Tuning a nanobody against a DUF2283 protein

A phenylalanine sits between two glutamates on a strand of the target, a DUF2283 domain-containing protein from Actinomycetota. The binder is a nanobody (VHH), with three loops, CDR1 to CDR3, carried on a framework.

Target sequence: MTLTLGGITFDRVVYDADGDVLYLHVGDPSTAVEFEGVPEGHHVRYAVDGSLVGITLLSPKWLLEHDGEIVLTLPERTIRATDLRPVLAAV

Starting nanobody: QVQLVESGGGLVQVGGSLRLSCVVSGSTFDSYYIGWYRQAPGKRREMVADILTNGSALYAGSVKGRFTISRDNAKKTSYLQMNNVKPEDTGVYYCRLENDSFYWGQGTQVTVSS

Modelled complex:
């Protein structure tokens, strides 16, 4: 299963329903060398070349149910997700 | 099978210190990022700190400068050193393997009292 957010297609998609945490990566997770937290409480992972290779979304099911969207504010762009039902239901 | 066991929680006075431990079994441990999270009653689970395999760490702004995350790959253990604790640090603390894993421990309760 893949998921596209912010123009990035993640090919590693793992949802933990008990903790309500969605883990996203592009390719091999060991390529990440830097983490950053975003103001919304999620965190992102970057490779050595500065490309975004991972996102960990905290409480995505709760946020969609209560806010209707998930927002990540990055220095260069804002990522919004409004429909993750295929991923949240697939687990 | 992978298991994570948190320990070291308890009652601590404001301004005090506490060290939490997360022992991991059933994995290669040194291939994973390790994350610490916490959850207070009625609130969502939030990130506290993450540590990469090379020792680089990320902290939530609310704990930066007060908490230190570390790892001992030989013991398959991550530590969260909590210094100068505040009432808002009260909650259940969890560790997690971060890469392509979603295993959580059962958590350890930290209660900060005045």
């Amino acid at each position: 299963m893949t998921l596209t957010l912010g123009g990035i297609t993640f090919d590693r998609v793992v949802y933990d329903a008990d903790g309500d945490v969605l883990y996203l990566h592009v390719g091999d997770p060991s390529t990440a060398v830097e983490f950053e937290g975003v103001p919304e409480g999620h965190h992102v992972r970057y490779a050595v070349d500065g490309s975004l290779v991972g996102i960990t979304l905290l409480s995505p099911k709760w946020l969609l149910e209560h806010d209707g969207e998930i927002v990540l504010t990055l220095p260069e762009r804002t990522i919004r997700a409004t429909d993750l039902r295929p991923v949240l239901a697939a687990v | 099978q992978v298991q994570l066991v948190e320990s070291g929680g308890g009652l601590v006075q404001v301004g005090g210190s506490l060290r939490l431990s997360c022992v991991v079994s059933g994995s290669t441990f040194d291939s994973y990022y390790i994350g610490w999270y916490r959850q207070a009653p009625g609130k969502r689970r939030e990130m506290v700190a993450d540590i990469l395999t090379n020792g680089s760490a990320l902290y939530a702004g609310s704990v930066k400068g007060r908490f230190t995350i570390s790892r001992d790959n030989a013991k398959k253990t991550s530590y969260l050193q909590m210094n100068n604790v505040k009432p808002e640090d009260t909650g259940v603390y969890y560790c997690r393997l971060e890469n392509d894993s979603f295993y959580w421990g059962q958590g350890t309760q930290v209660t900060v009292s005045s």

Every structure and every effect on binding here is a computational prediction, not a measurement. Residues are numbered sequentially along each chain, not by an antibody scheme. All mutations are in the binder, and each variant is compared with its parent, the best design so far.

1. What happens to binding in the D100Y variant? It likely stays put. The starting nanobody has no reliably modelled position on the target, and trading this CDR3 aspartate for an aromatic ring does not give it one. With no contacts to compare, little can be inferred, and the parent stays.

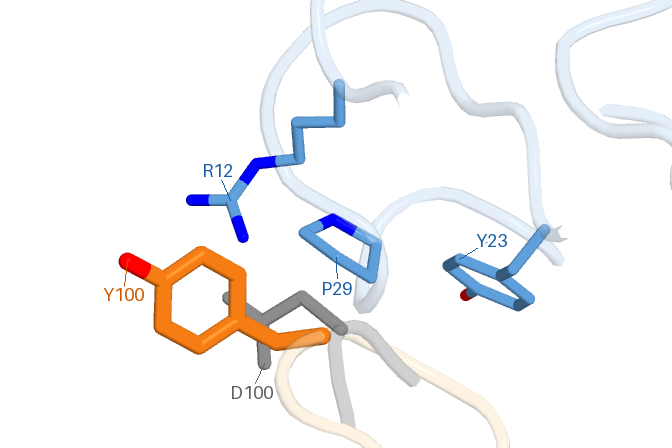
D100Y near target Arg12, Tyr23 and Pro29, with the old side chain gray, the new one orange and target residues blue. Each close-up shows one of several predicted models, with close polar atoms joined by dashes; some don't hold up in repeat predictions, and the text doesn't count them.

2. Would the Y33Q/L52I variant hurt the binder's grip on the target? No, predicted binding holds steady. A CDR1 ring becomes an amide and a CDR2 leucine becomes its beta-branched isomer, but the nanobody still finds no definite place to sit. Neither mutation is kept.

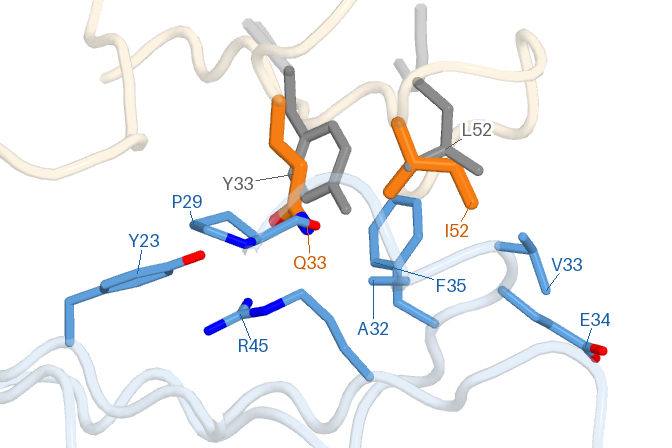
Y33Q/L52I with target residues including Pro29, Val33, Phe35 and Arg45.

3. Relative to the parent, is the N99F/F102R variant a tighter or a looser binder? Neither; computed affinity is about the same. CDR3 gains a ring at one position and swaps a ring for a positive charge at another, yet the docking remains uncertain. The parent is unchanged.

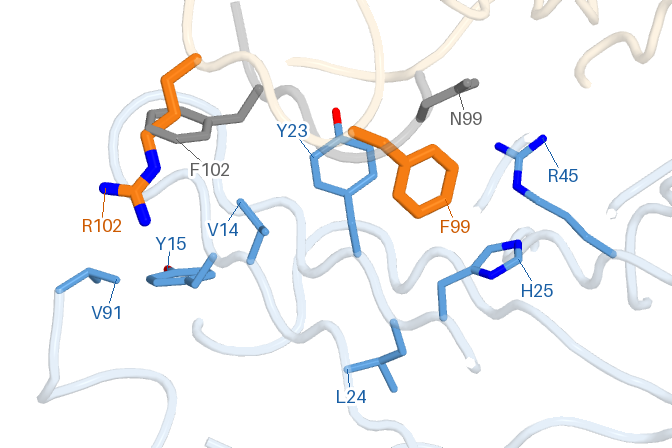
N99F/F102R with target residues including Val14, Tyr15, Tyr23 and His25.

4. What happens to binding in the D50N variant? It likely goes up. The nanobody now takes a defined position, with its CDR2 Asn50 against target Phe35. Asparagine is nearly the same size as aspartate, so the gain probably comes from removing a negative charge that is costly to bury beside a nonpolar ring. This variant becomes the parent.

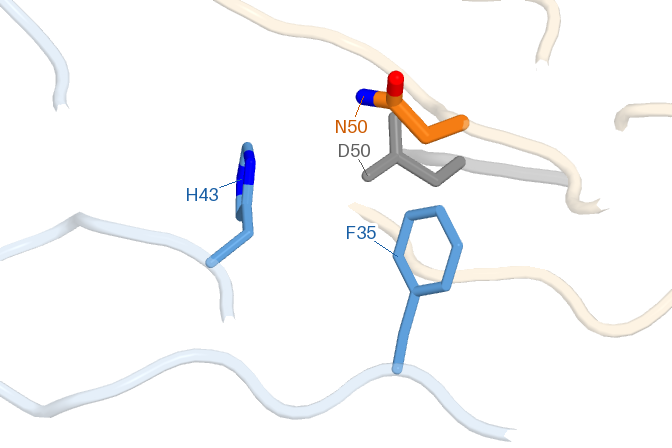
D50N beside target Phe35 and His43.

5. Would the N50D/L58T variant hurt the binder's grip? Yes, it is predicted to weaken binding. In the parent's CDR2, Asn50 meets target Phe35, while Leu58 lies against target Phe35 and His43. With the charge restored and the leucine shortened, the defined docking disappears. Undoing D50N could explain this alone, so the threonine's share is unknown. Both mutations are dropped.

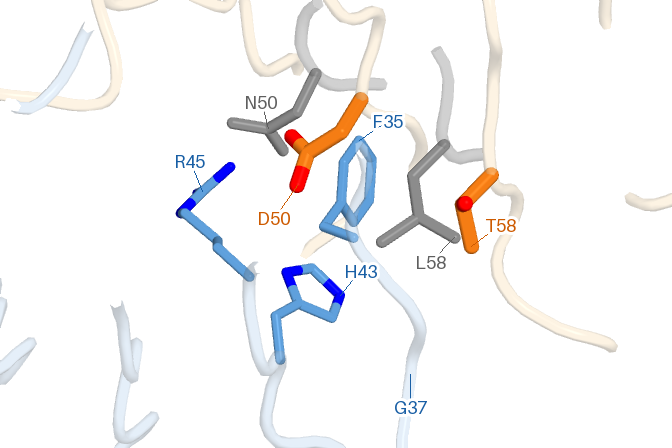
N50D/L58T with target Phe35, Gly37, His43 and Arg45.

6. Is the L58A variant a tighter or a looser binder than the parent? Looser, by prediction. Trimming binder Leu58 to a methyl group leaves the nanobody without a dependable placement. As the only mutation, it suggests that the leucine's nonpolar bulk against target Phe35 and His43 helps seat CDR2. Leucine stays.

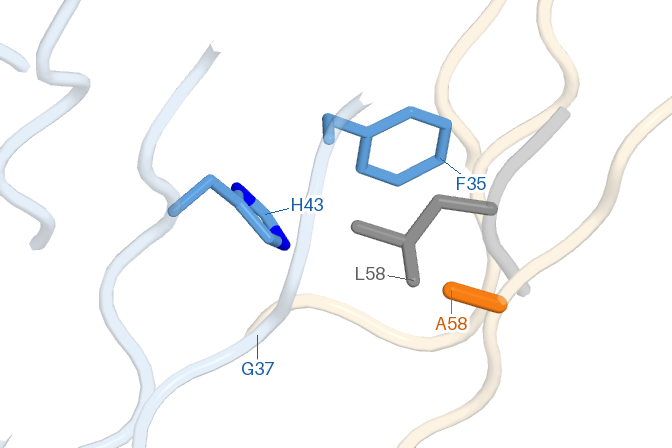
L58A near target Phe35, Gly37 and His43.

7. What happens to binding in the Y33L/L58P variant? It likely goes down. The parent's Tyr33 rests on target Pro29 and Arg45 and hydrogen-bonds to the Pro29 backbone, a bond that a leucine side chain cannot make. Proline at binder position 58 shortens the side chain facing target Phe35 and His43 and constrains the backbone. Either could explain why the docking becomes uncertain, and neither is kept.

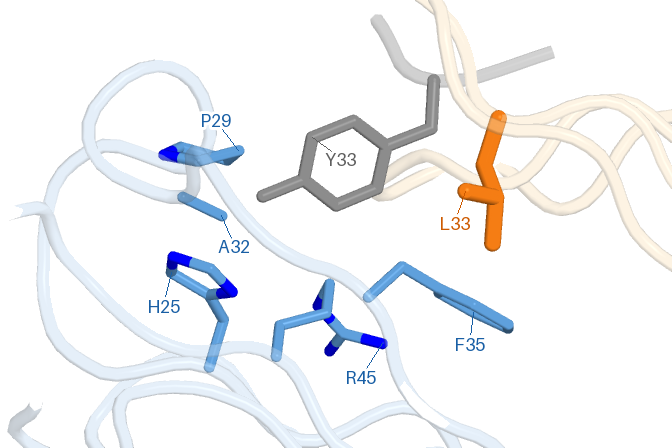
Y33L with target residues including Pro29, Phe35 and Arg45.

8. Would the L52G/S101P variant hurt the binder's grip? Yes, weaker binding is expected. Binder Leu52 covers target Val33, Glu34 and Phe35, whereas Ser101 in CDR3 only grazes target Val14. The variant has no settled position. Losing the leucine's surface is a plausible cause, but proline could also distort CDR3. The parent stands.

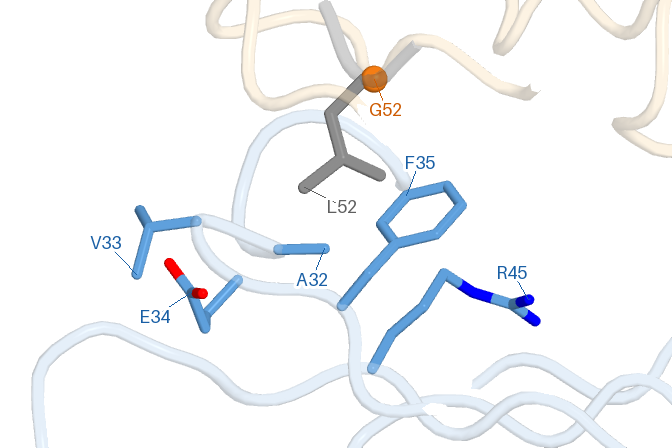
L52G, with the variant overlaid on the parent's docked position, near target Val33, Glu34 and Phe35.

9. Relative to the parent, is the S56K variant a tighter or a looser binder? Tighter, as modelled. Ser56 in CDR2 hardly reaches target Val33, Glu34 and Phe35. Lysine lies along target Glu34 and forms a salt bridge with it, so a long, positive side chain appears to suit this acidic strand. S56K is carried forward.

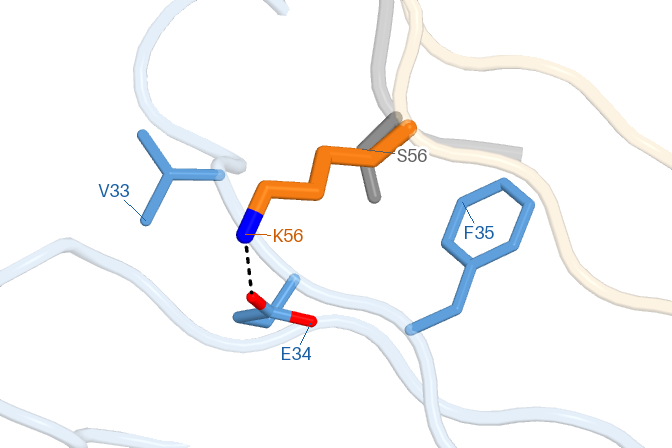
S56K beside target Val33, Glu34 and Phe35.

10. What happens to binding in the Y33E/D100G variant? It likely goes up. Binder position 33 gives up its ring contacts with target Tyr23, Pro29 and Arg45, and its hydrogen bond to the Pro29 backbone, for a salt bridge with Arg45. Binder Asp100 has no lasting partner, while Gly100 brushes target Arg12, Val14 and Tyr23. Elsewhere, binder Asn99 gains a hydrogen bond to target Tyr23, and binder Arg96 leaves target Val21. Charge pairing, a freer loop or both may be responsible. Both mutations enter the parent.

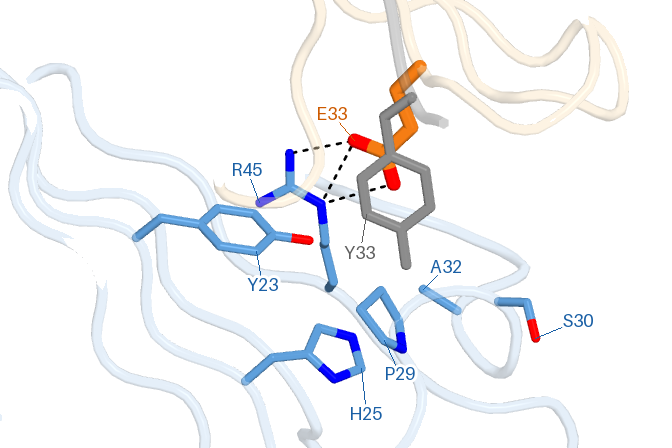
Y33E with target residues including Tyr23, Pro29 and Arg45.

11. Would the F102P variant hurt the binder's grip? Yes, predicted binding weakens sharply. Phe102 in CDR3 lies across target Val14, Tyr15 and Asp16, but proline holds no consistent contact. The nanobody shifts, separating its Lys56 from close packing with target Glu34 and its Leu58 from target Glu36, and breaking its Asn99 hydrogen bond to target Tyr23. The missing ring or the constrained backbone seems to disturb the wider interface. Phenylalanine stays.

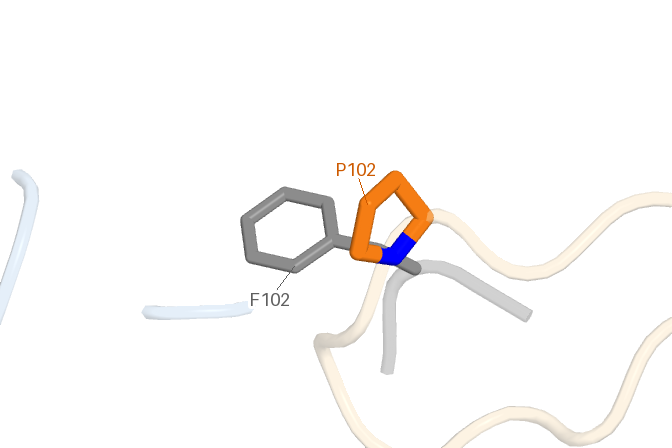
F102P, with the parent overlaid on the variant's docked position and no target residue near enough to draw.

12. Is the E98Y variant a tighter or a looser binder than the parent? Looser, by prediction. Glu98 in CDR3 only skims target Arg45, while tyrosine presses against target Tyr23 and His25 and hydrogen-bonds to the latter. Binder Arg96 also gains contact with target Tyr23, but loses its salt bridge to target Asp16. Binder Asn99 loses its hydrogen bond to target Tyr23 and its contact with target Pro29. The ring apparently costs its neighbours more than it adds, and it is not kept.

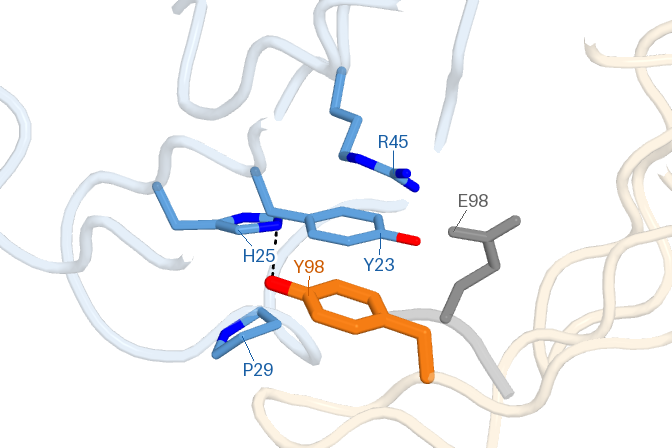
E98Y among target Tyr23, His25, Pro29 and Arg45.

13. What happens to binding in the L52I/F102A variant? It likely goes down. Isoleucine retains the leucine's contacts with target Val33 and Phe35 but not Glu34. Alanine just reaches target Asp16, where the phenylalanine covers Val14 through Asp16, and the binder's framework Trp104 parts from target Gly19. Loss of the ring would fit the F102P result, though both mutations remove contacts. The parent is retained.

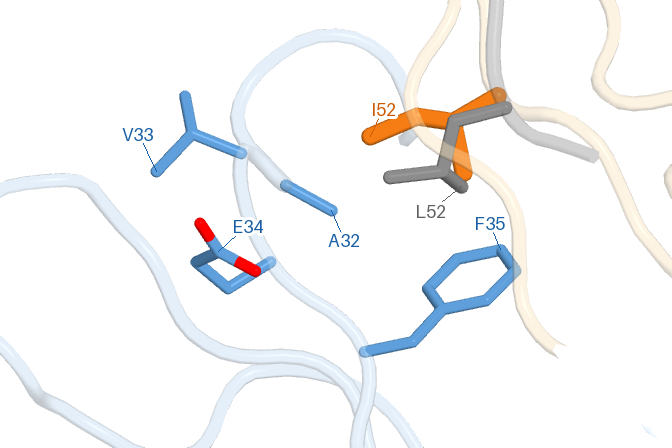
L52I beside target Ala32, Val33, Glu34 and Phe35.

14. Would the D30S/L52F variant hurt the binder's grip? No, it is predicted to improve it greatly. Position 30 in CDR1 makes no stable contact before or after. Binder position 52 moves from target Val33, Glu34 and Phe35 to the rings of Phe35 and His43. Binder Asn50 switches from target Phe35 to His43, binder Asn54 reaches target Phe35, and framework Tyr37 meets target Val21. Meanwhile, binder Glu33 loses its salt bridge to target Arg45, and framework Arg44 stops leaning on target Ser59. Aromatic packing is a plausible explanation, but no variant separates it from D30S. Both are carried forward.

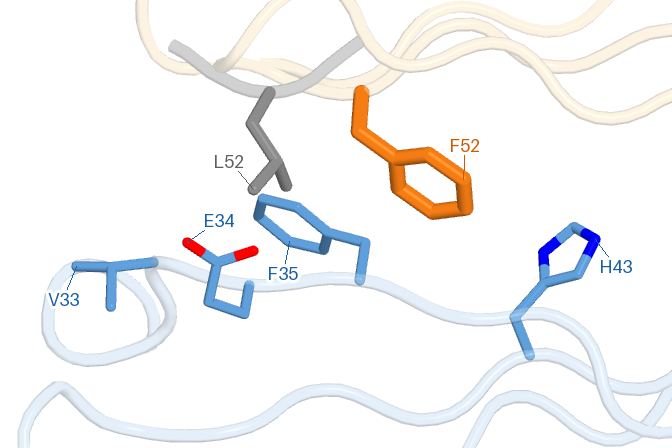
L52F with target Val33, Glu34, Phe35 and His43.

15. Relative to the parent, is the L58N/F102L variant a tighter or a looser binder? Much looser, as modelled. Binder position 58 exchanges packing against target His43 for a faint touch on Phe35. Binder position 102 keeps target Val14 but trades Asp16 for Tyr23. The nanobody shifts: its Tyr37 moves from target Val21 to His43, its Met47 leaves target Leu58, and its Arg44 rests on target Ser59 without the hydrogen bond. Binder Glu33 regains its salt bridge to target Arg45, evidently without making up the difference. The two mutations cannot be judged separately, and both are dropped.

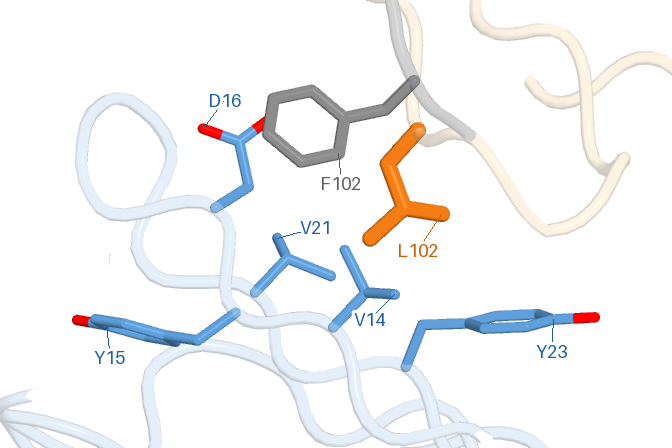
F102L near target Val14, Tyr15, Asp16, Val21 and Tyr23.

16. What happens to binding in the E33Q variant? It likely falls steeply. The parent's Glu33 only grazes target His43 and Arg45. In the variant the nanobody moves, bringing its Gln33 against target Leu58 and taking its Lys56 off target Phe35. Such light original contacts do not explain so large a loss, although longer-range attraction to target Arg45 may help orient the binder. Glutamate stays.

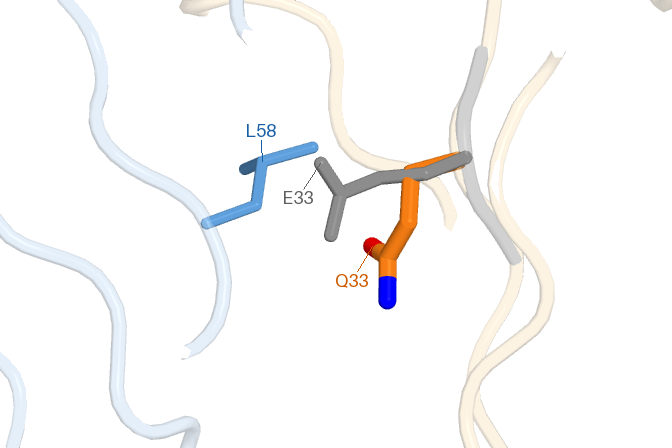
E33Q near target Leu58, with the parent overlaid on the variant's docked position.

17. Would the G100V variant hurt the binder's grip? Yes, far weaker binding is expected. Binder Gly100 lightly touches target Val14 and Tyr23. Valine adds only a glancing contact with target Asp16, and the nanobody docks differently. Perhaps this CDR3 needs a backbone shape that glycine adopts easily and a branched residue resists. The parent stands.

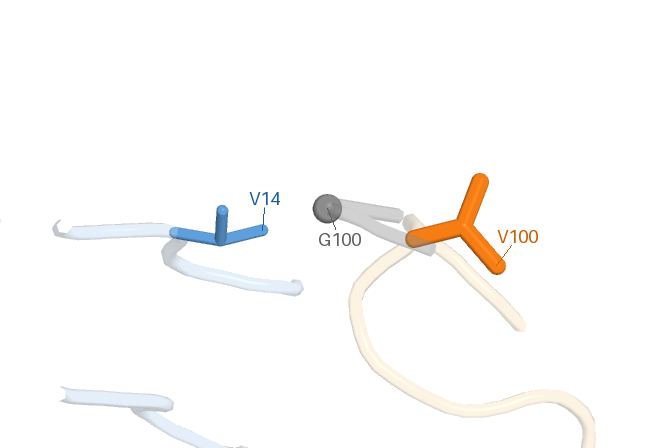
G100V near target Val14, with the parent overlaid on the variant's docked position.

18. Is the G100K variant a tighter or a looser binder than the parent? Much looser, by prediction. Lysine replaces glycine's slight contacts with target Val14 and Tyr23 by resting on target Pro29, and binder Glu33 recovers its salt bridge to target Arg45. These contacts do not account for the loss. Together with G100V, the result suggests that glycine's small size or flexibility matters in the docked loop. Glycine stays.

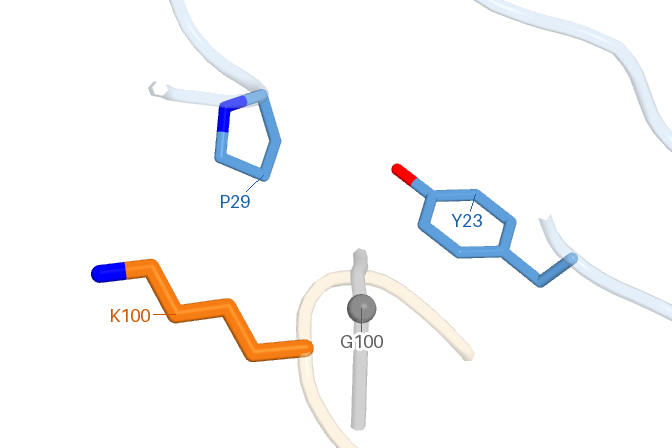
G100K beside target Tyr23 and Pro29.

The best design overall is variant 14, which carries D30S/Y33E/D50N/L52F/S56K/D100G. It is predicted to bind far better than the starting nanobody, and its interface is modelled with confidence.

Final sequence: QVQLVESGGGLVQVGGSLRLSCVVSGSTFSSYEIGWYRQAPGKRREMVANIFTNGKALYAGSVKGRFTISRDNAKKTSYLQMNNVKPEDTGVYYCRLENGSFYWGQGTQVTVSS

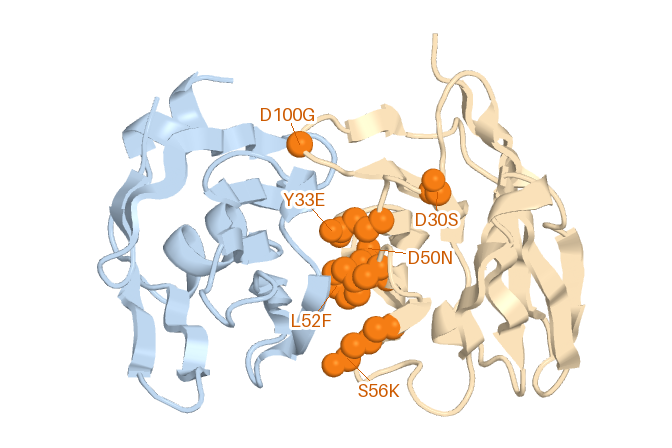
The whole final complex, with the target pale blue, the binder pale orange and side chains that differ from the start as orange spheres.

What does this target want from a binder? Around target Phe35 and His43, the predictions favor uncharged CDR2 side chains: an aromatic Phe52 against both rings, Asn50 and a bulky, nonpolar Leu58 against the histidine, and Asn54 against the phenylalanine. They also favor a long, positive residue at binder position 56. In the final design, this lysine lies on target Phe35, hydrogen-bonds to its backbone and pairs with target Glu36 rather than Glu34.

In CDR3, the predictions favor the Phe102 ring over target Val14 and Asp16, a positive Arg96 paired with target Asp16, Glu98 against target Tyr23, and glycine at position 100. In CDR1, they prefer glutamate to glutamine at position 33. The framework completes the interface, with Tyr37 on target Val21, Arg44 on target Ser59 and Trp62, Met47 on target Leu58, and Trp104 on target Asp16 and Gly19, although no variant tests these four residues.

The predictions disfavor aspartate at binder position 50, a trimmed side chain at 58, tyrosine at 98, valine or lysine at 100, and proline or probably other nonaromatic residues at 102. They also argue against adding a local contact at the expense of neighbouring salt bridges and hydrogen bonds.